# Shaping a minibinder for a GlnR/MerR family regulator

The target is a GlnR/MerR family transcription regulator from Listeriaceae, possibly a single domain of it. Its binding site is a largely helical surface of leucines and aromatic rings, together with polar residues and a short loop. The binder is a 74-residue minibinder.

Target sequence: MYRIGEFAEMTGLTKETLRYYAQIELLTPVFVEPRNKYSYYDNNSFLVARLLVYLRRFDFSIQEMLMVVHDRSLDELEEILKEKKVALRQQIVDTEAIISEIDGFLEMEE

Starting binder sequence: DDDDDDDDDDDDDDEEIEEKLLELIEAALGGDEEAARKFLELADENPPFLQRVAEAMPPGMFILFAWLVKMFLQ

Computed backbone of the complex, before any changes:
């Protein structure tokens, strides 16, 4: 069992994010101590938390993450991942276009 | 106290635990639901190794493994 402070350090999430995830039932503590109200997490919680960190890195929305955690469809997870991959490839194209615009400006300064 | 001139091999045991965790991950990725349960049991007995193994995995492999554990052990 991990307290929320230790769990935040282990996962790279903030305590504020963990409280929000508990509020929206995306990731809930396995136990809340009645005397001090501390939230506790276990190793299964760690796997889910790290999964969510990767999904956020891939620009999943809260709703997409809720679907991944609560639905049993690998096909839906794969379809969202494909969409995020397409979006990232478009960002690369856009960024390369900006670099070319800068190169054009720099070439005018001969 | 006593006869502690015997040497410690804790680092070798640590590497065996990590190898077992990785083997269980591969089995779970192959569809072995019991391997997912054994992974969590071994991780519970050896708390420091879960984070190390998770950090060593490629992200795609971790995502699939974590998702499968969630689905298997709901």
């Amino acid at each position: 069992m991990y307290r929320i402070g230790e769990f935040a350090e282990m996962t790279g999430l903030t305590k504020e994010t963990l409280r929000y995830y508990a509020q929206i039932e995306l990731l809930t503590p396995v136990f809340v101590e009645p005397r001090n109200k501390y939230s506790y997490y276990d190793n299964n919680s760690f796997l889910v938390a790290r999964l969510l960190v990767y999904l956020r890195r891939f620009d999943f929305s809260i709703q997409e993450m809720l679907m991944v955690v609560h639905d049993r469809s690998l096909d839906e997870l794969e379809e969202i991942l494909k969409e995020k991959k397409v979006a990232l490839r478009q960002q690369i194209v856009d960024t390369e276009a900006i670099i070319s615009e800068i190169d054009g400006f720099l070439e005018m300064e001969e | 106290d006593d006869d502690d001139d015997d040497d410690d091999d804790d680092d070798d045991d640590d590497e065996e635990i990590e190898e077992k965790l990785l083997e269980l991950i591969e089995a779970a990725l192959g569809g072995d639901e019991e391997a997912a349960r054994k992974f969590l049991e071994l991780a519970d007995e050896n708390p420091p190794f879960l984070q190390r193994v998770a950090e060593a995995m490629p992200p795609g492999m971790f995502i699939l493994f974590a998702w499968l554990v969630k689905m298997f052990l709901q």

All structures and effects on binding are computed estimates that have not been tested experimentally. Each variant is compared with the parent sequence, the best design up to that point. Target residues are always marked as such; all others belong to the binder.

## The third helix and the patch around target Tyr54

Problem: What does Gln51 to Tyr do to the predicted strength of the complex?

Solution: Nothing notable, so the parent sequence stays. Gln51, in the third helix, rests against target Met10 and Phe46, and tyrosine keeps only Phe46. Elsewhere, Trp67 gains target Val68 while Phe39 loses target Leu47, so gains and losses may cancel.

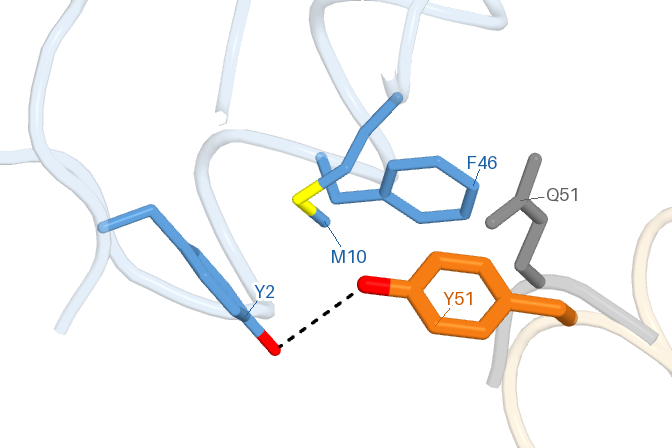
Gln51 to Tyr, with the old side chain gray, the new one orange, and target Tyr2, Met10 and Phe46 blue. The close-ups each come from a single predicted structure, whose polar contacts are dashed; only those that persist from model to model count as bonds in the text.

Problem: Is the variant with Leu50 to Met, Ile63 to Val and Trp67 to Ala predicted to bind worse than the parent sequence?

Solution: Yes, far worse, and it is dropped. In the parent sequence, Leu50 meets target Asn43 and Phe46. In the fourth helix, Ile63 sits against target Leu51, Tyr54 and Phe58, while Trp67 covers target Arg72, Ser73, Leu74 and Leu77. Lost nonpolar bulk may contribute, but the variant cannot be placed reliably on the target, and no single substitution can be blamed.

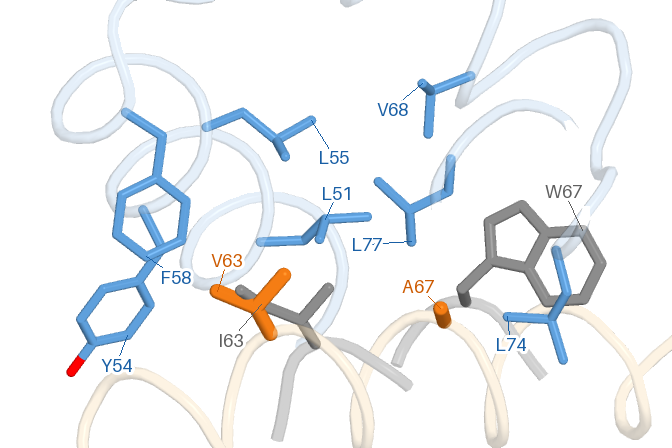
Trp67 to Ala and Ile63 to Val, with target residues including Leu51, Tyr54, Phe58 and Leu74.

Problem: Rank Met57 to Ile, Pro59 to Ile and Gln74 to Leu, made together, against the parent sequence: which is expected to bind more strongly?

Solution: The parent sequence, which is kept. Loop residue Met57 grazes target Tyr54, Pro59 lies against that ring, and the terminal Gln74 meets target Arg72. Proline may help shape the start of the fourth helix, though the variant's position is too uncertain to confirm this.

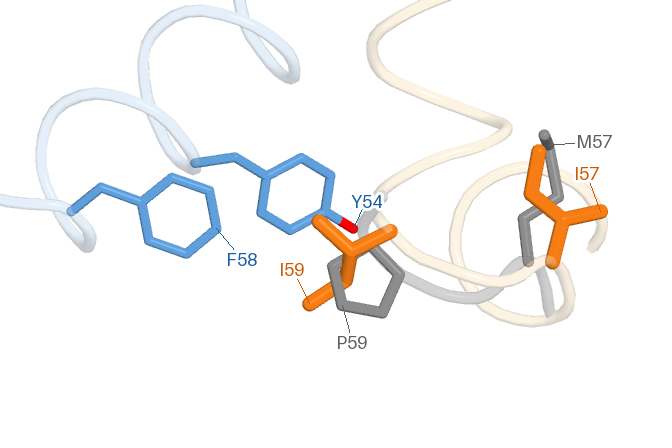
Pro59 to Ile and Met57 to Ile beside target Tyr54 and Phe58.

## Around target Phe46 and Leu47

Problem: Is complex formation favored or disfavored by Leu50 to Ile, Met57 to Phe and Leu64 to Gln?

Solution: Disfavored in the model, so none is retained. Ile50 keeps target Asn43 and Phe46 and adds target Leu47. However, positions 57 and 64 give up their faint contacts with target Tyr54 and Leu74, respectively, and Phe62 also loses target Tyr54. Poorer coverage of that ring may outweigh the gain.

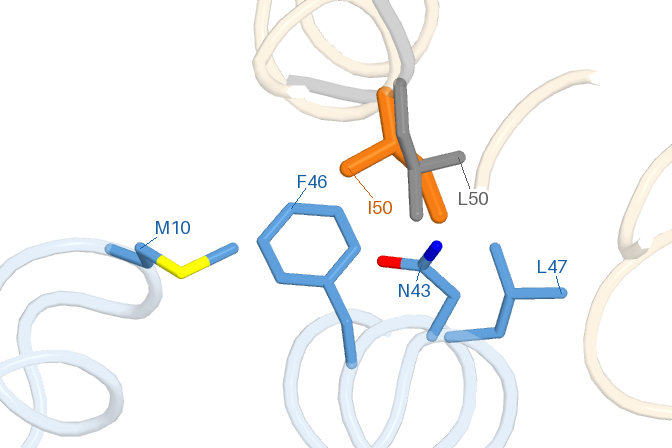
Leu50 to Ile among target Met10, Asn43, Phe46 and Leu47.

Problem: Does Phe39 to Leu weaken or strengthen the binder's predicted grip?

Solution: It weakens it greatly, and Phe39 stays. This second-helix ring leans on target Leu47, and with leucine no dependable arrangement of the complex emerges. That contact alone hardly explains so large an effect; the ring may also brace the binder's own helices.

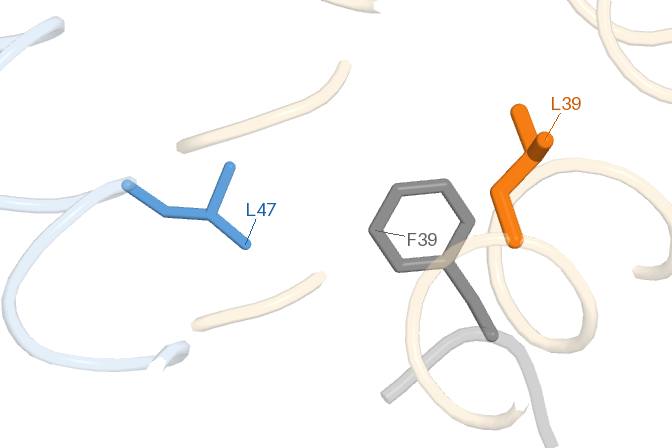
Phe39 to Leu next to target Leu47.

Problem: Say whether combining Pro47 to Leu, Met57 to Phe and Phe62 to Leu raises predicted binding.

Solution: It doesn't; it lowers it sharply, and the parent sequence stands. Pro47 and Met57 only brush target Tyr2 and Tyr54, respectively, whereas Phe62 in the fourth helix spans target Leu47, Arg50 and Tyr54. Losing that broad ring is a plausible cause, but the variant's contacts cannot be assigned with confidence.

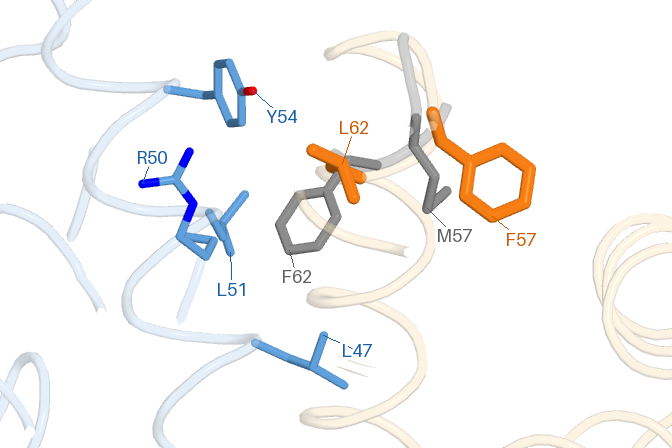
Phe62 to Leu and Met57 to Phe, with target Leu47, Arg50, Leu51 and Tyr54.

## The end of the fourth helix

Problem: What does Lys70 to His do to the computed strength of the complex?

Solution: It strengthens it greatly, and this variant becomes the parent sequence. Lys70 touches only target Val69. Histidine keeps that contact, adds target Val48 and forms a hydrogen bond to the backbone of target Val69. A compact ring with polar nitrogens probably suits this spot, where nonpolar side chains flank an accessible backbone, better than a flexible charged chain.

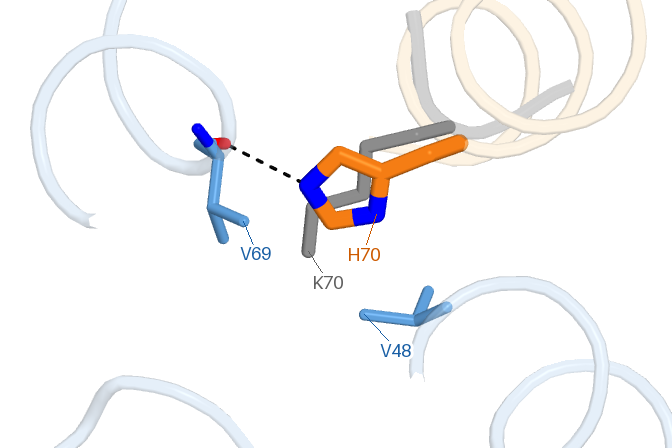
Lys70 to His beside target Val48 and Val69.

Problem: Is the variant with Ala28 to Val, Ala54 to Thr and Met71 to Ile expected to bind worse than the parent sequence?

Solution: No, it is expected to bind better, and all three substitutions carry forward. Position 28, in the first helix, has no lasting target contact before or after. Ala54 rests on target Phe46, whereas threonine only skims target Phe46 and Leu47. Position 71 meets target Arg72 either way. These contacts do not explain the gain.

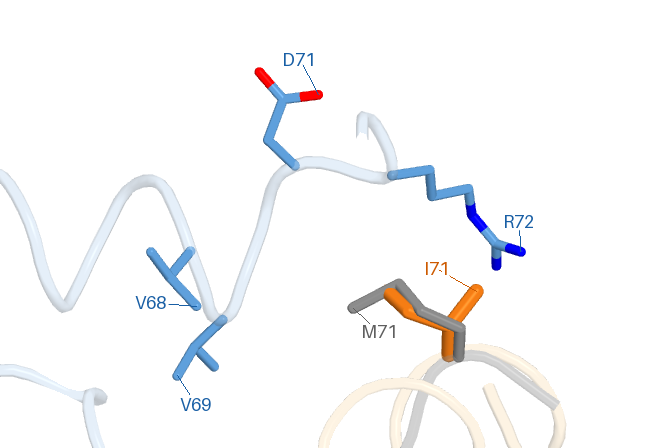
Met71 to Ile near target Val68, Val69, Asp71 and Arg72.

## From target Asn43 to Tyr54

Problem: Which is predicted to bind more strongly, the parent sequence or a variant with Leu40 to Phe, Leu50 to Met and Phe65 to Leu?

Solution: The parent sequence, by a wide margin, so it stays. Leu40 fits against target Asn43 and Asn44, Leu50 against target Asn43 and Phe46, and Phe65 against target Leu47. The variant has no trustworthy placement. All three replacements remain nonpolar, which suggests that shape matters here as well as hydrophobicity.

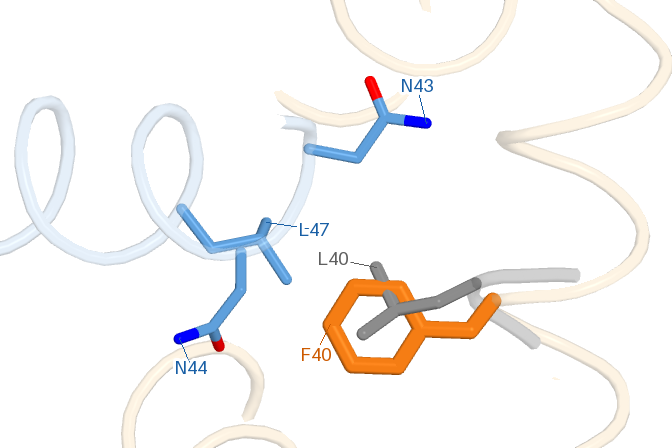
Leu40 to Phe with target Asn43, Asn44 and Leu47.

Problem: Is modeled complex formation favored or disfavored by Phe62 to Leu alone?

Solution: Disfavored, so Phe62 remains. Leucine holds on to target Tyr54 but loses target Leu47 and Arg50. The longer, flat phenyl ring appears to bridge successive turns of the target helix in a way that leucine cannot.

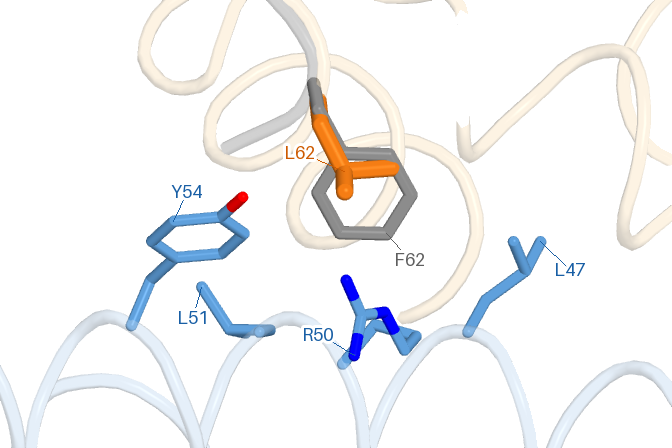
Phe62 to Leu facing target Leu47, Arg50, Leu51 and Tyr54.

Problem: Do Pro59 to Arg, Val69 to Phe and Ile71 to Asp together weaken or strengthen the expected grip?

Solution: They weaken it severely and are discarded. Arg59 still meets target Tyr54 but brings a positive charge near target Arg57. Phe69 adds target Asn44 to the existing contact with target Leu47, while Asp71 scarcely reaches target Arg72, despite their opposite charges. Ala66 also shifts from target Leu47 to Leu51. Repulsion, crowding and lost packing could each contribute.

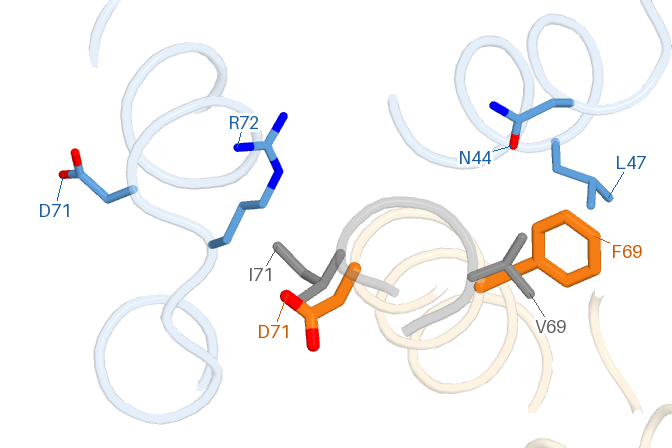
Val69 to Phe and Ile71 to Asp, with target Asn44, Leu47, Asp71 and Arg72.

Problem: Say whether Phe39 to Asn, Val69 to Tyr and Ile71 to Leu jointly raise computed binding.

Solution: They don't; they lower it steeply, and none is kept. Asn39 loses the ring's light touch on target Leu47, Tyr69 reaches target Asn44 as well as Leu47, and Leu71 retains target Arg72. Meanwhile, Leu40 parts from target Asn43 and Asn44, and Leu50 from target Phe46. Removing one ring or adding the other may displace the second and third helices.

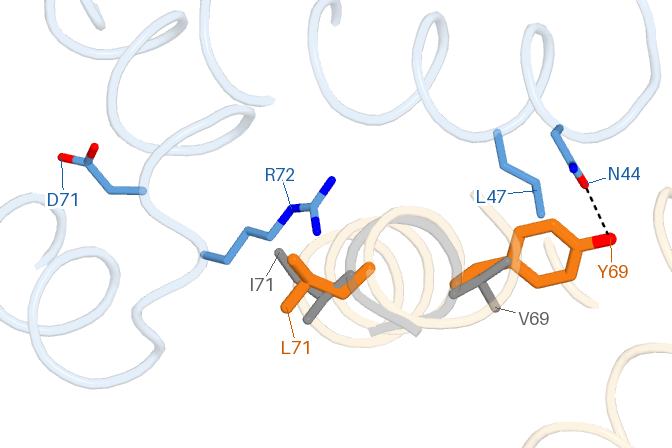
Val69 to Tyr and Ile71 to Leu, with target Asn44, Leu47, Asp71 and Arg72.

## The fourth helix and target Leu74

Problem: What does Leu64 to Arg do to the predicted strength of the complex?

Solution: Nothing notable, and Leu64 stays. Arginine preserves the contact with target Leu74 and adds a salt bridge to target Glu78. The cost of taking charged groups away from water may offset their attraction.

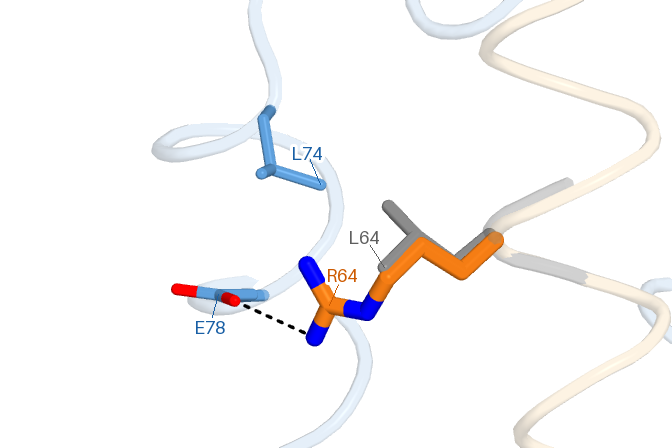
Leu64 to Arg beside target Leu74 and Glu78.

Problem: Is the variant with Pro59 to Val, Ile63 to Glu and His70 to Tyr modeled as a worse binder than the parent sequence?

Solution: Yes, much worse, and it is set aside. It replaces the proline on target Tyr54, the isoleucine among target Leu51, Tyr54 and Phe58, and the histidine bonded to the backbone of target Val69. A charge in that nonpolar cluster is probably costly, but the new complex is too uncertain to show which substitution matters.

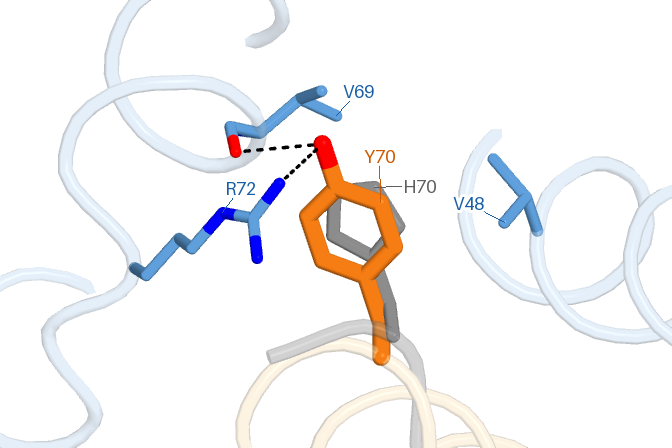
His70 to Tyr near target Val48, Val69 and Arg72.

Problem: Rank Pro48 to Glu, Met61 to Ala and Trp67 to Ala, made together, against the parent sequence: which is predicted to bind more strongly?

Solution: The variant appears stronger and becomes the parent sequence. Positions 48 and 61 make no persistent target contact in either form. Trp67 touches target Leu51, Val68, Arg72, Ser73, Leu74 and Leu77, and hydrogen bonds to the backbone of target Val68. Alanine merely grazes the three leucines, yet Leu68 now reaches target Leu74, and Ile71 gains target Ser73 and Leu74. Removing the bulky ring may let the helix settle closer, although the other substitutions could account for the gain.

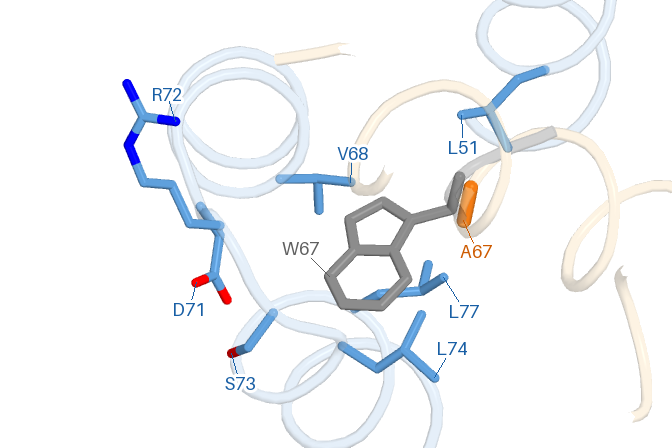
Trp67 to Ala, with target residues including Leu51, Val68, Arg72, Leu74 and Leu77.

Problem: Is complex formation favored or disfavored by Leu64 to Glu?

Solution: Neither; predicted binding is about the same, and Leu64 is kept. Leucine lies against target Leu74, which glutamate only just reaches. Since either charge is tolerated, this position probably sits at the water-exposed rim.

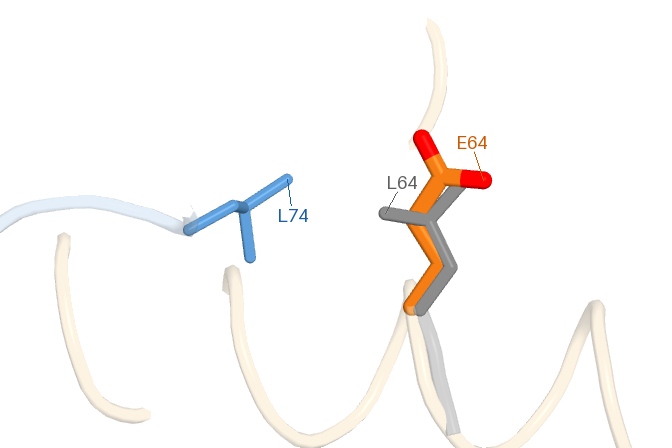
Leu64 to Glu next to target Leu74.

## The whole interface

The best design overall carries Ala28 to Val, Pro48 to Glu, Ala54 to Thr, Met61 to Ala, Trp67 to Ala, Lys70 to His and Met71 to Ile. It is predicted to bind far better than the starting design, and its interface is modeled with confidence.

Final binder sequence: DDDDDDDDDDDDDDEEIEEKLLELIEAVLGGDEEAARKFLELADENPEFLQRVTEAMPPGAFILFAALVHIFLQ

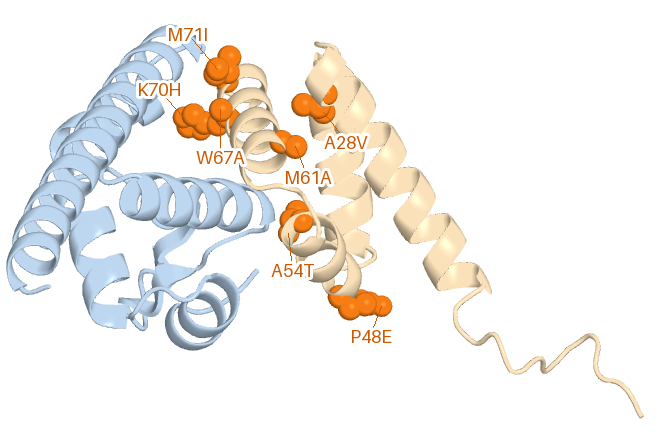
The final complex, with the target pale blue, the binder pale orange, and side chains that differ from the start as orange spheres.

The predictions favor a mostly nonpolar fourth helix. Pro59 and Ile63 cover the patch around target Tyr54, an aromatic ring at 62 bridges to target Leu47, and Phe65, Ala66 and Val69 surround that leucine. Histidine at 70, offering both packing and a backbone hydrogen bond, is the clearest individual gain. Leu68 and Ile71 meet target Leu74, and position 67 can be small, at least alongside Glu48 and Ala61. On the other helices, the predictions favor keeping Phe39, while Leu40, Leu50 and the hydrogen-bonding Asp44 hold target Asn43.

Position 64 accepts either charge without predicted benefit. Leucine is disfavored at 39 and 62. On the weaker evidence of combined substitutions, the predictions also argue against replacing Pro59 or Leu50, shrinking or charging Ile63, placing a large ring at 69, or putting aspartate at 71.